Scientist: What surface does this minibinder cover on its target, a type II toxin-antitoxin system VapC family toxin from Salinibacter sp.? Here are the sequences.

Target: MKLLLDTYTLIYALARPDDLKEPAQTELADPENEVFFTPANVWEIEIKVSIGKLERPATDVVRAAQSSFTELLISSAHAATAGQLPMHHRDPFDRVIIAQGQEEGCTIVTPDDKFPLYDVDVIDG

Starting binder: SYEEKFALIKELAENGQYEEALIKSAELLYEMDEDGSYSDEEFNQVEKYFFALFVALDNGDKEPLEEVIEENS

Structure prediction before any mutation:
């Protein structure tokens, strides 16, 4: 499977992997799975920290993610798809992640109960 | 106000200040969501800027941003 991590799951996978739920732990540990992160994860951290909505993680998430996972680059197609998504979820970074999952055929690993409302496969993170 | 914040985002984007425009658009989208009184259309107008700015900053493709600016000029 191609796994795409949401920002919460990425931070925990890198810093506190044992705190992830069992489905996420199992699939992230499976060597047959390809694990992706996205520039949307990085931008979400930086912007939410800058506006006071997230405490900066102690882990250097960018460096650790580049070492551990594959970066799934953002395209204009991903942005266009994100703009057309139903308004079940209004977090713009999560809407990009959903769009990437749809366009690239990824299963999204996330604890967020709004992700399953979209046409994308989800693993509880 | 919403009108003033969105006008600033448009100005920043038109002036090539993409990172500041992206940050301001994210802030406005979060504020609009927390308020809860904005329509999907009002939200989507700001969100189009956010996505176009994100693409321009992340991969250098400015075409989506140019289209959004043209639609709003």
């Amino acid at each position: 499977m191609k796994l795409l991590l949401d920002t919460y799951t990425l931070i925990y996978a890198l810093a506190r992997p044992d705190d992830l739920k069992e489905p996420a732990q199992t699939e992230l540990a499976d060597p047959e799975n390809e694990v992706f992160f996205t520039p949307a994860n990085v931008w979400e951290i930086e912007i939410k920290v800058s506006i006071g909505k997230l405490e900066r993680p102690a882990t250097d998430v960018v460096r650790a993610a580049q070492s551990s996972f594959t970066e799934l680059l953002i395209s204009s197609a991903h942005a266009a798809t994100a703009g057309q998504l139903p308004m079940h979820h209004r977090d713009p970074f999560d809407r990009v992640i959903i769009a990437q999952g749809q366009e690239e055929g990824c299963t999204i690993v996330t604890p967020d109960d709004k992700f399953p409302l979209y046409d994308v496969d989800v693993i509880d993170g | 106000s919403y009108e003033e914040k969105f006008a600033l985002i448009k100005e920043l984007a038109e002036n090539g200040q993409y990172e500041e425009a992206l940050i301001k658009s994210a802030e406005l989208l979060y504020e609009m969501d927390e308020d809860g009184s904005y329509s999907d259309e009002e939200f989507n107008q700001v969100e189009k800027y956010f996505f176009a700015l994100f693409v321009a900053l992340d991969n250098g493709d400015k075409e989506p941003l140019e289209e959004v600016i043209e639609e709003n000029s």

Colleague: A largely hydrophobic patch including the target's Trp43, Ile47, Ile74, Pro92, Phe93 and Val96, bordered by the positively charged Lys53, Arg90 and Arg95. The binder lays its second and third helices across it. All structures and binding effects here are computed, not measured. Each mutant is compared with the parent, the best design so far.

Scientist: Take L22I with F54M. The binder's Leu22 rests on the target's Trp43 and Ile47, and its Phe54 on Pro39, Ala40, Trp43, Ile74 and Val96.

Colleague: The pair is predicted to be neutral, so the parent stays. Ile22 keeps only Ile47, while Met54 trades Pro39 for Phe93. Both remain hydrophobic, which probably suits this patch.

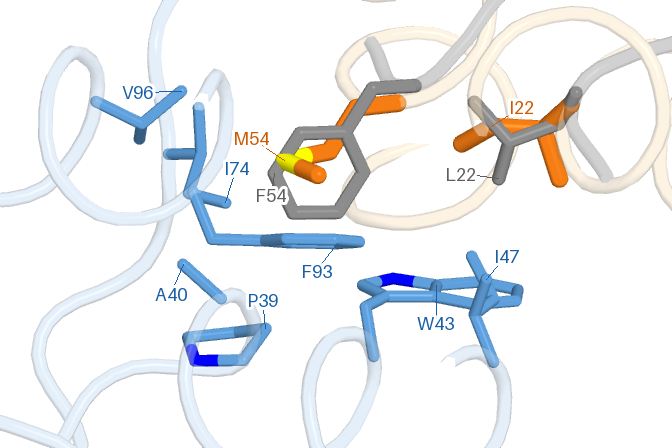
F54M and L22I near the target's Trp43, Ile47 and Ile74, with old side chains gray, new ones orange and target residues blue. Dashes in these pictures mark polar contacts in a single prediction; the text counts only contacts that most of the models share.

Scientist: What about L57V and P64Y? Leu57 lies against the target's Trp43, and Pro64, in the fourth helix, grazes its Ser76.

Colleague: Computed binding goes up, and this mutant becomes the parent. Val57 retains Trp43, and Tyr64 reaches the target's Ala79 and Ala80. Covering those small nonpolar residues with a ring may help, though neither substitution appears alone.

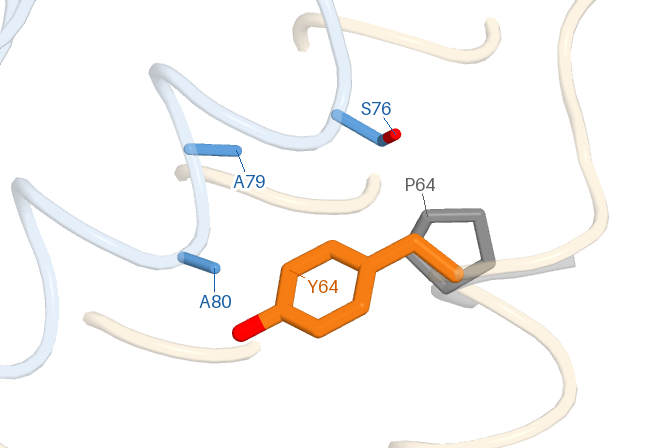
P64Y with the target's Ser76, Ala79 and Ala80.

Scientist: And L22I, I23E and L29I together? Leu22 contacts the target's Trp43, Ile23 brushes Ile47, and Leu29 sits on Pro92.

Colleague: They are predicted to be damaging and are dropped. The new isoleucines keep those partners, and Glu23 skims the target's Ile47 and Ser50, but the binder's Asp33 and Tyr38 lose the target's Arg90. A charge beside a nonpolar surface could be costly, as could β-branched residues in a helix.

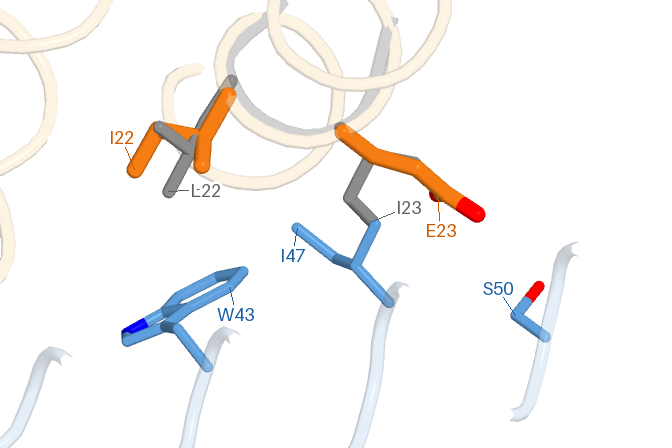
L22I and I23E near the target's Trp43, Ile47 and Ser50.

Scientist: Consider E34Y, S39Y and F51W. Glu34 forms a salt bridge with the target's Lys53, Ser39 is just within reach of Arg90, and Phe51 packs against Ala79, Ala82, Gly83, Pro92 and Val96.

Colleague: This combination is predicted to be severely deleterious and is discarded. No reliable bound arrangement emerges, so the new contacts are unknown. Removing the charge pair or adding bulk might be responsible.

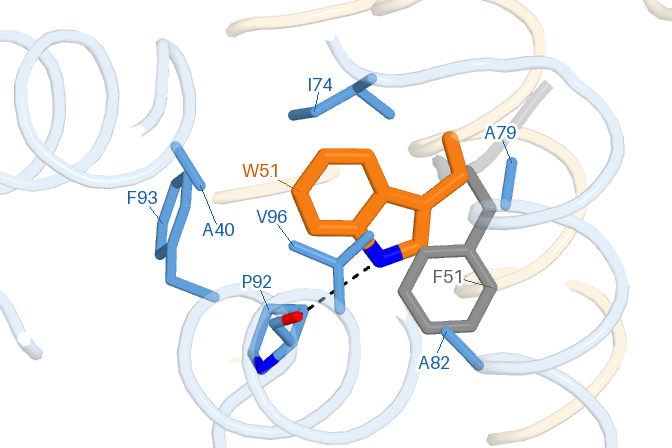
F51W amid the target's Ala79, Ala82, Pro92 and Val96.

Scientist: How does Y30L fare? Tyr30 touches the target's Lys48, Ile51, Lys53, Pro92 and Phe93.

Colleague: It is predicted to be advantageous and joins the parent. Leu30 touches only Lys48, but the binder's Ala26 now meets the target's Phe93. Perhaps the smaller side chain lets the helix settle more comfortably.

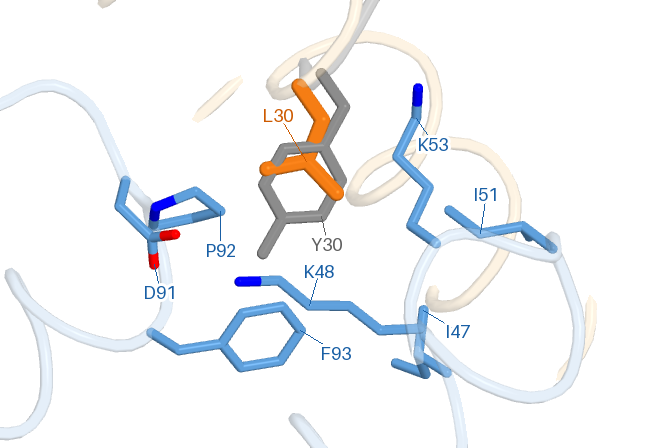
Y30L with the target's Lys48, Ile51, Lys53, Pro92 and Phe93.

Scientist: What happens with L22N, where the leucine leans on the target's Trp43?

Colleague: Computed binding goes down, so leucine stays. Asn22 hardly reaches Trp43, and the binder's Glu19, Ile23 and Ala26 lose their packing against the target too. A short polar amide is probably a poor cover for the indole ring.

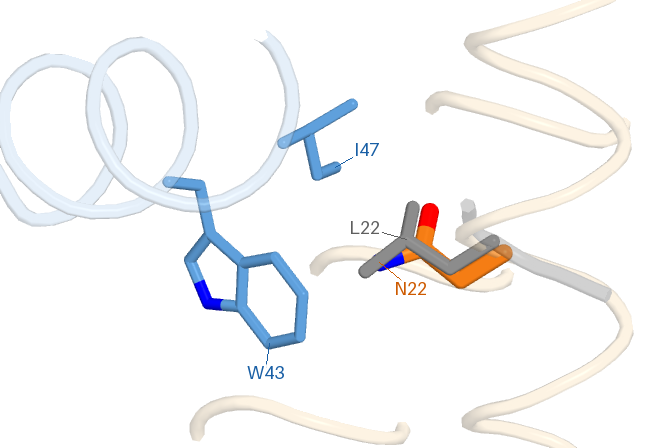
L22N beside the target's Trp43 and Ile47.

Scientist: And E70A? Glu70, in the fourth helix, has no lasting contact with the target.

Colleague: It is predicted to be neutral and is not kept. Ala70 makes no steady contact either, consistent with a position outside the interface.

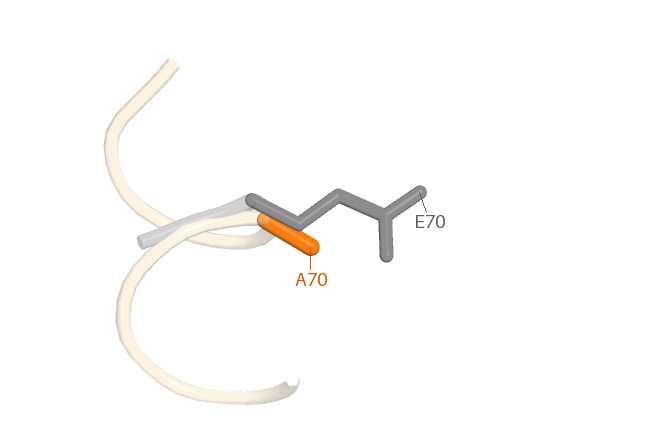
E70A, with no target residue close enough to be drawn.

Scientist: What about D58W? Asp58 lies against the target's Pro39 and Ile74.

Colleague: Computed binding falls sharply, and the parent stands. Trp58 contacts the target's Pro39, Val42 and Trp43 and hydrogen-bonds to Glu71, while the binder's Phe51 loses Arg95 and its Val55 loses Ser75. The large ring may disturb the seating of the third helix.

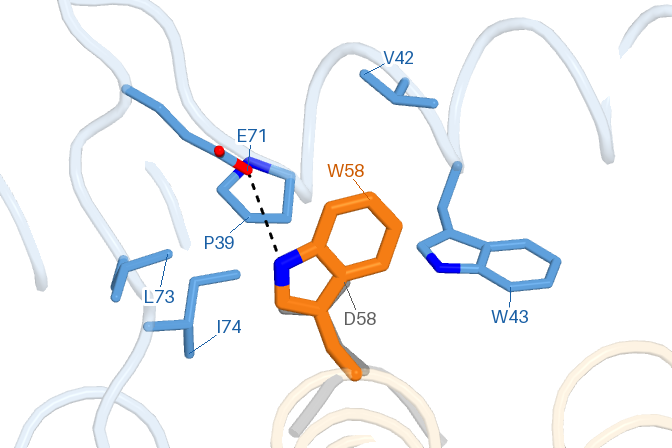
D58W among the target's Pro39, Val42, Trp43, Glu71 and Ile74.

Scientist: Take F43L. The binder's Phe43 packs against the target's Met87 and Arg90.

Colleague: That is predicted to be deleterious, so phenylalanine remains. Leu43 holds Arg90 but loses Met87, and the backbone hydrogen bond between the binder's Tyr38 and Arg90 disappears. The aromatic ring seems better able to span both loop residues.

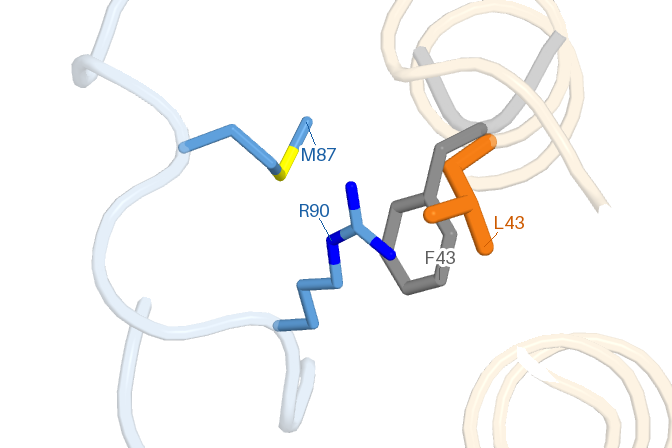
F43L with the target's Met87 and Arg90.

Scientist: And D40V? Asp40 touches the same Met87 and forms a salt bridge with Arg90.

Colleague: The prediction is that it is damaging, and it is set aside. Val40 only grazes both, and the binder loses hydrogen bonds from Tyr38 to the target's Arg90 and from Asn44 to Gly83. Valine probably offers too little packing to replace the charge pair.

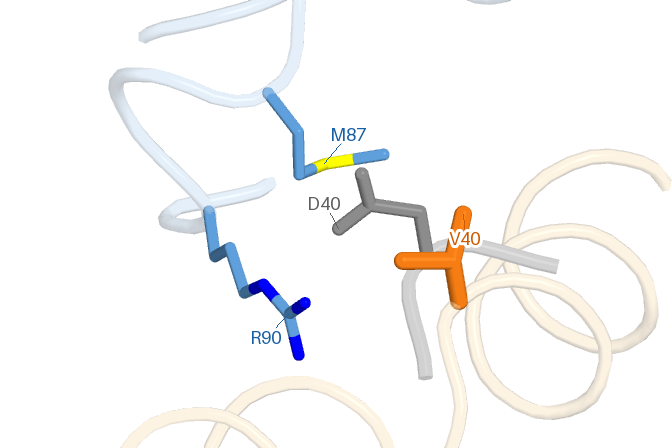
D40V next to the target's Met87 and Arg90.

Scientist: What of K48R? The binder's Lys48 makes only glancing contact with the target's Gly83 and Gln84.

Colleague: It is predicted to be tolerated, with no gain, so lysine stays. Arg48 keeps the charge and finds no steady partner, suggesting a peripheral position.

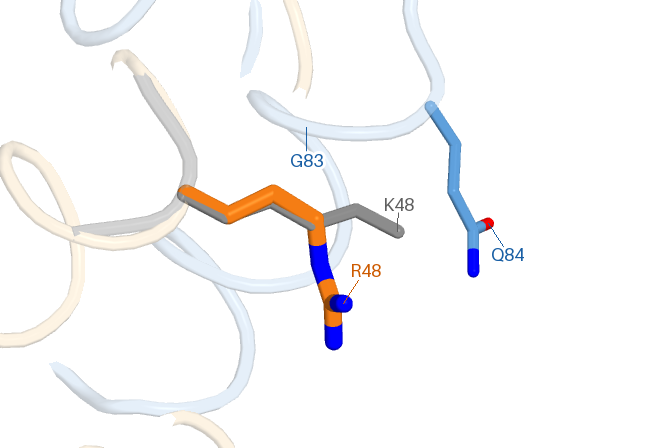
K48R near the target's Gly83 and Gln84.

Scientist: Consider F51A, F54L and D58S. Phe51 covers the target's Ala79, Ala82, Gly83, Arg95 and Val96. Phe54 meets Pro39, Ala40, Trp43 and Val96, and Asp58 meets Pro39 and Ile74.

Colleague: Together they are predicted to be beneficial, giving a new parent. Ala51 keeps just Ala79, Leu54 exchanges Pro39 for Ile74, and Ser58 keeps Pro39. The binder's Leu30 gains the target's Pro92 and its Phe43 gains Arg95, although Asn44 loses its hydrogen bond. Less bulk may let the helices fit better, but no single substitution can take the credit.

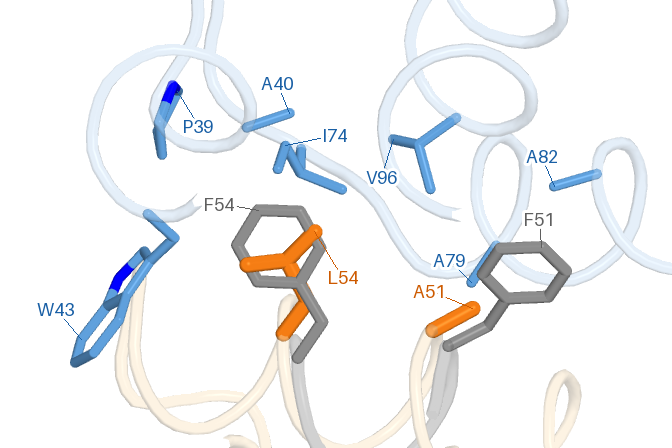
F54L and F51A with the target's Trp43, Ile74, Ala79 and Val96.

Scientist: What about D40L with N44Y? Asp40 still touches the target's Met87 and pairs with Arg90, while Asn44 brushes Gly83, Met87 and Arg95.

Colleague: Computed binding holds about level, and the parent is retained. The salt bridge and Tyr38's hydrogen bond go, but Leu40 and Tyr44 both pack against Met87. That may supply compensation that valine alone did not, although the parent also differs now.

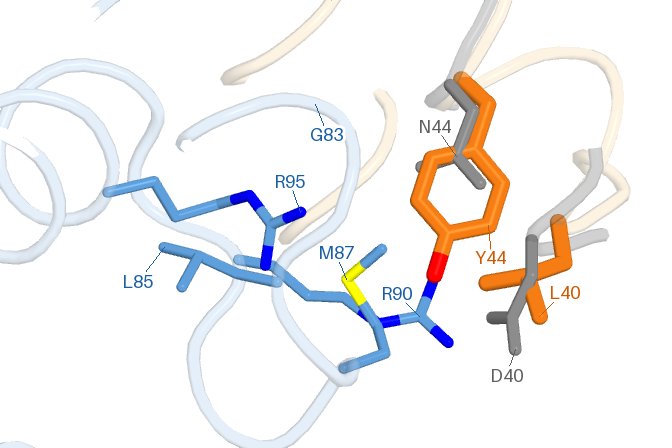
N44Y and D40L around the target's Gly83, Met87, Arg90 and Arg95.

Scientist: And L29Q, where the leucine sits on the target's Pro92?

Colleague: It is predicted to be damaging and is left out. Gln29 still touches Pro92, and the binder's Met32 even gains a backbone hydrogen bond to the target's Arg90, so the contacts don't explain the drop. Leucine may simply match the nonpolar proline ring better.

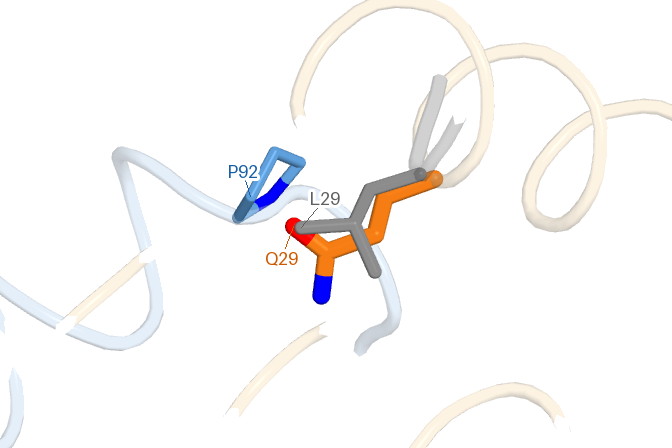
L29Q against the target's Pro92.

Scientist: How about S39T? The binder's Ser39, in a loop, only skims the target's Arg90.

Colleague: Computed binding hardly moves, so serine remains. Thr39 makes the same faint contact, and its extra methyl apparently adds little.

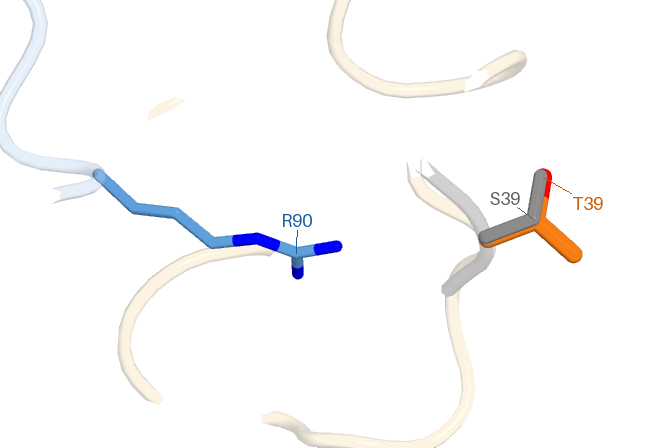
S39T near the target's Arg90.

Scientist: And E27L with V57I? Glu27 rests on the target's Ile51, and Val57 on Trp43.

Colleague: These are predicted to be neutral and are not adopted. Both keep their partners, while the binder's Ala26 loses the target's Phe93 and its Leu54 loses Ala40. Any benefit from extra hydrophobic surface may be offset by those losses.

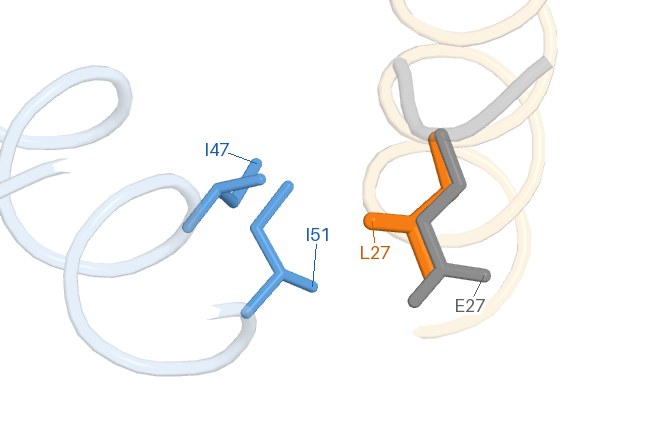
E27L beside the target's Ile47 and Ile51.

Scientist: Which design comes out best overall?

Colleague: The one carrying Y30L, F51A, F54L, L57V, D58S and P64Y. It is predicted to bind far better than the starting design, with a confidently modelled interface.

Final binder: SYEEKFALIKELAENGQYEEALIKSAELLLEMDEDGSYSDEEFNQVEKYFAALLVAVSNGDKEYLEEVIEENS

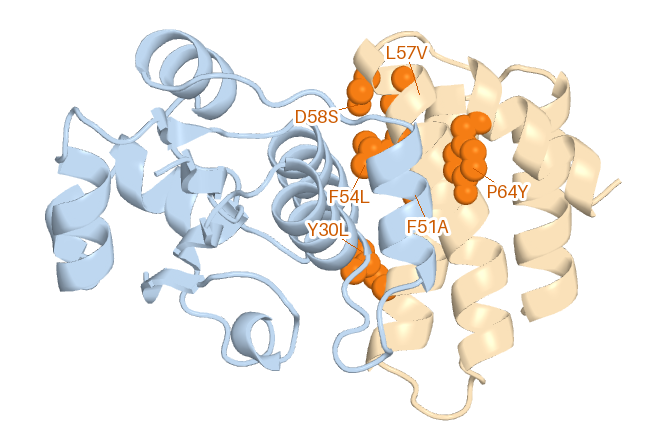
The final complex, with the target pale blue, the binder pale orange and the side chains that differ from the start as orange spheres.

Scientist: So what does this target want from a binder?

Colleague: The predictions favor moderately sized hydrophobic side chains over the central patch: binder Leu22, Leu54 and Val57 on the target's Trp43, and Leu29 and Leu30 at its Pro92. Aromatic rings suit selected sites, with binder Phe43 across the target's Met87 and Arg90, Phe50 on Pro92 and Phe93, and Tyr64 over Ala79 and Ala80. Small residues at binder positions 51 and 58 are favored in combination with Leu54.

Around the rim, the binder's Glu34, Asp40 and Glu47 pair with the target's Lys53, Arg90 and Arg95, though added packing may stand in for Asp40. The predictions argue against polar amides at binder positions 22 and 29, leucine at 43, valine at 40 and tryptophan at 58. More contacts alone are no guide, since several side chains in the best design touch less of the target than those they replace.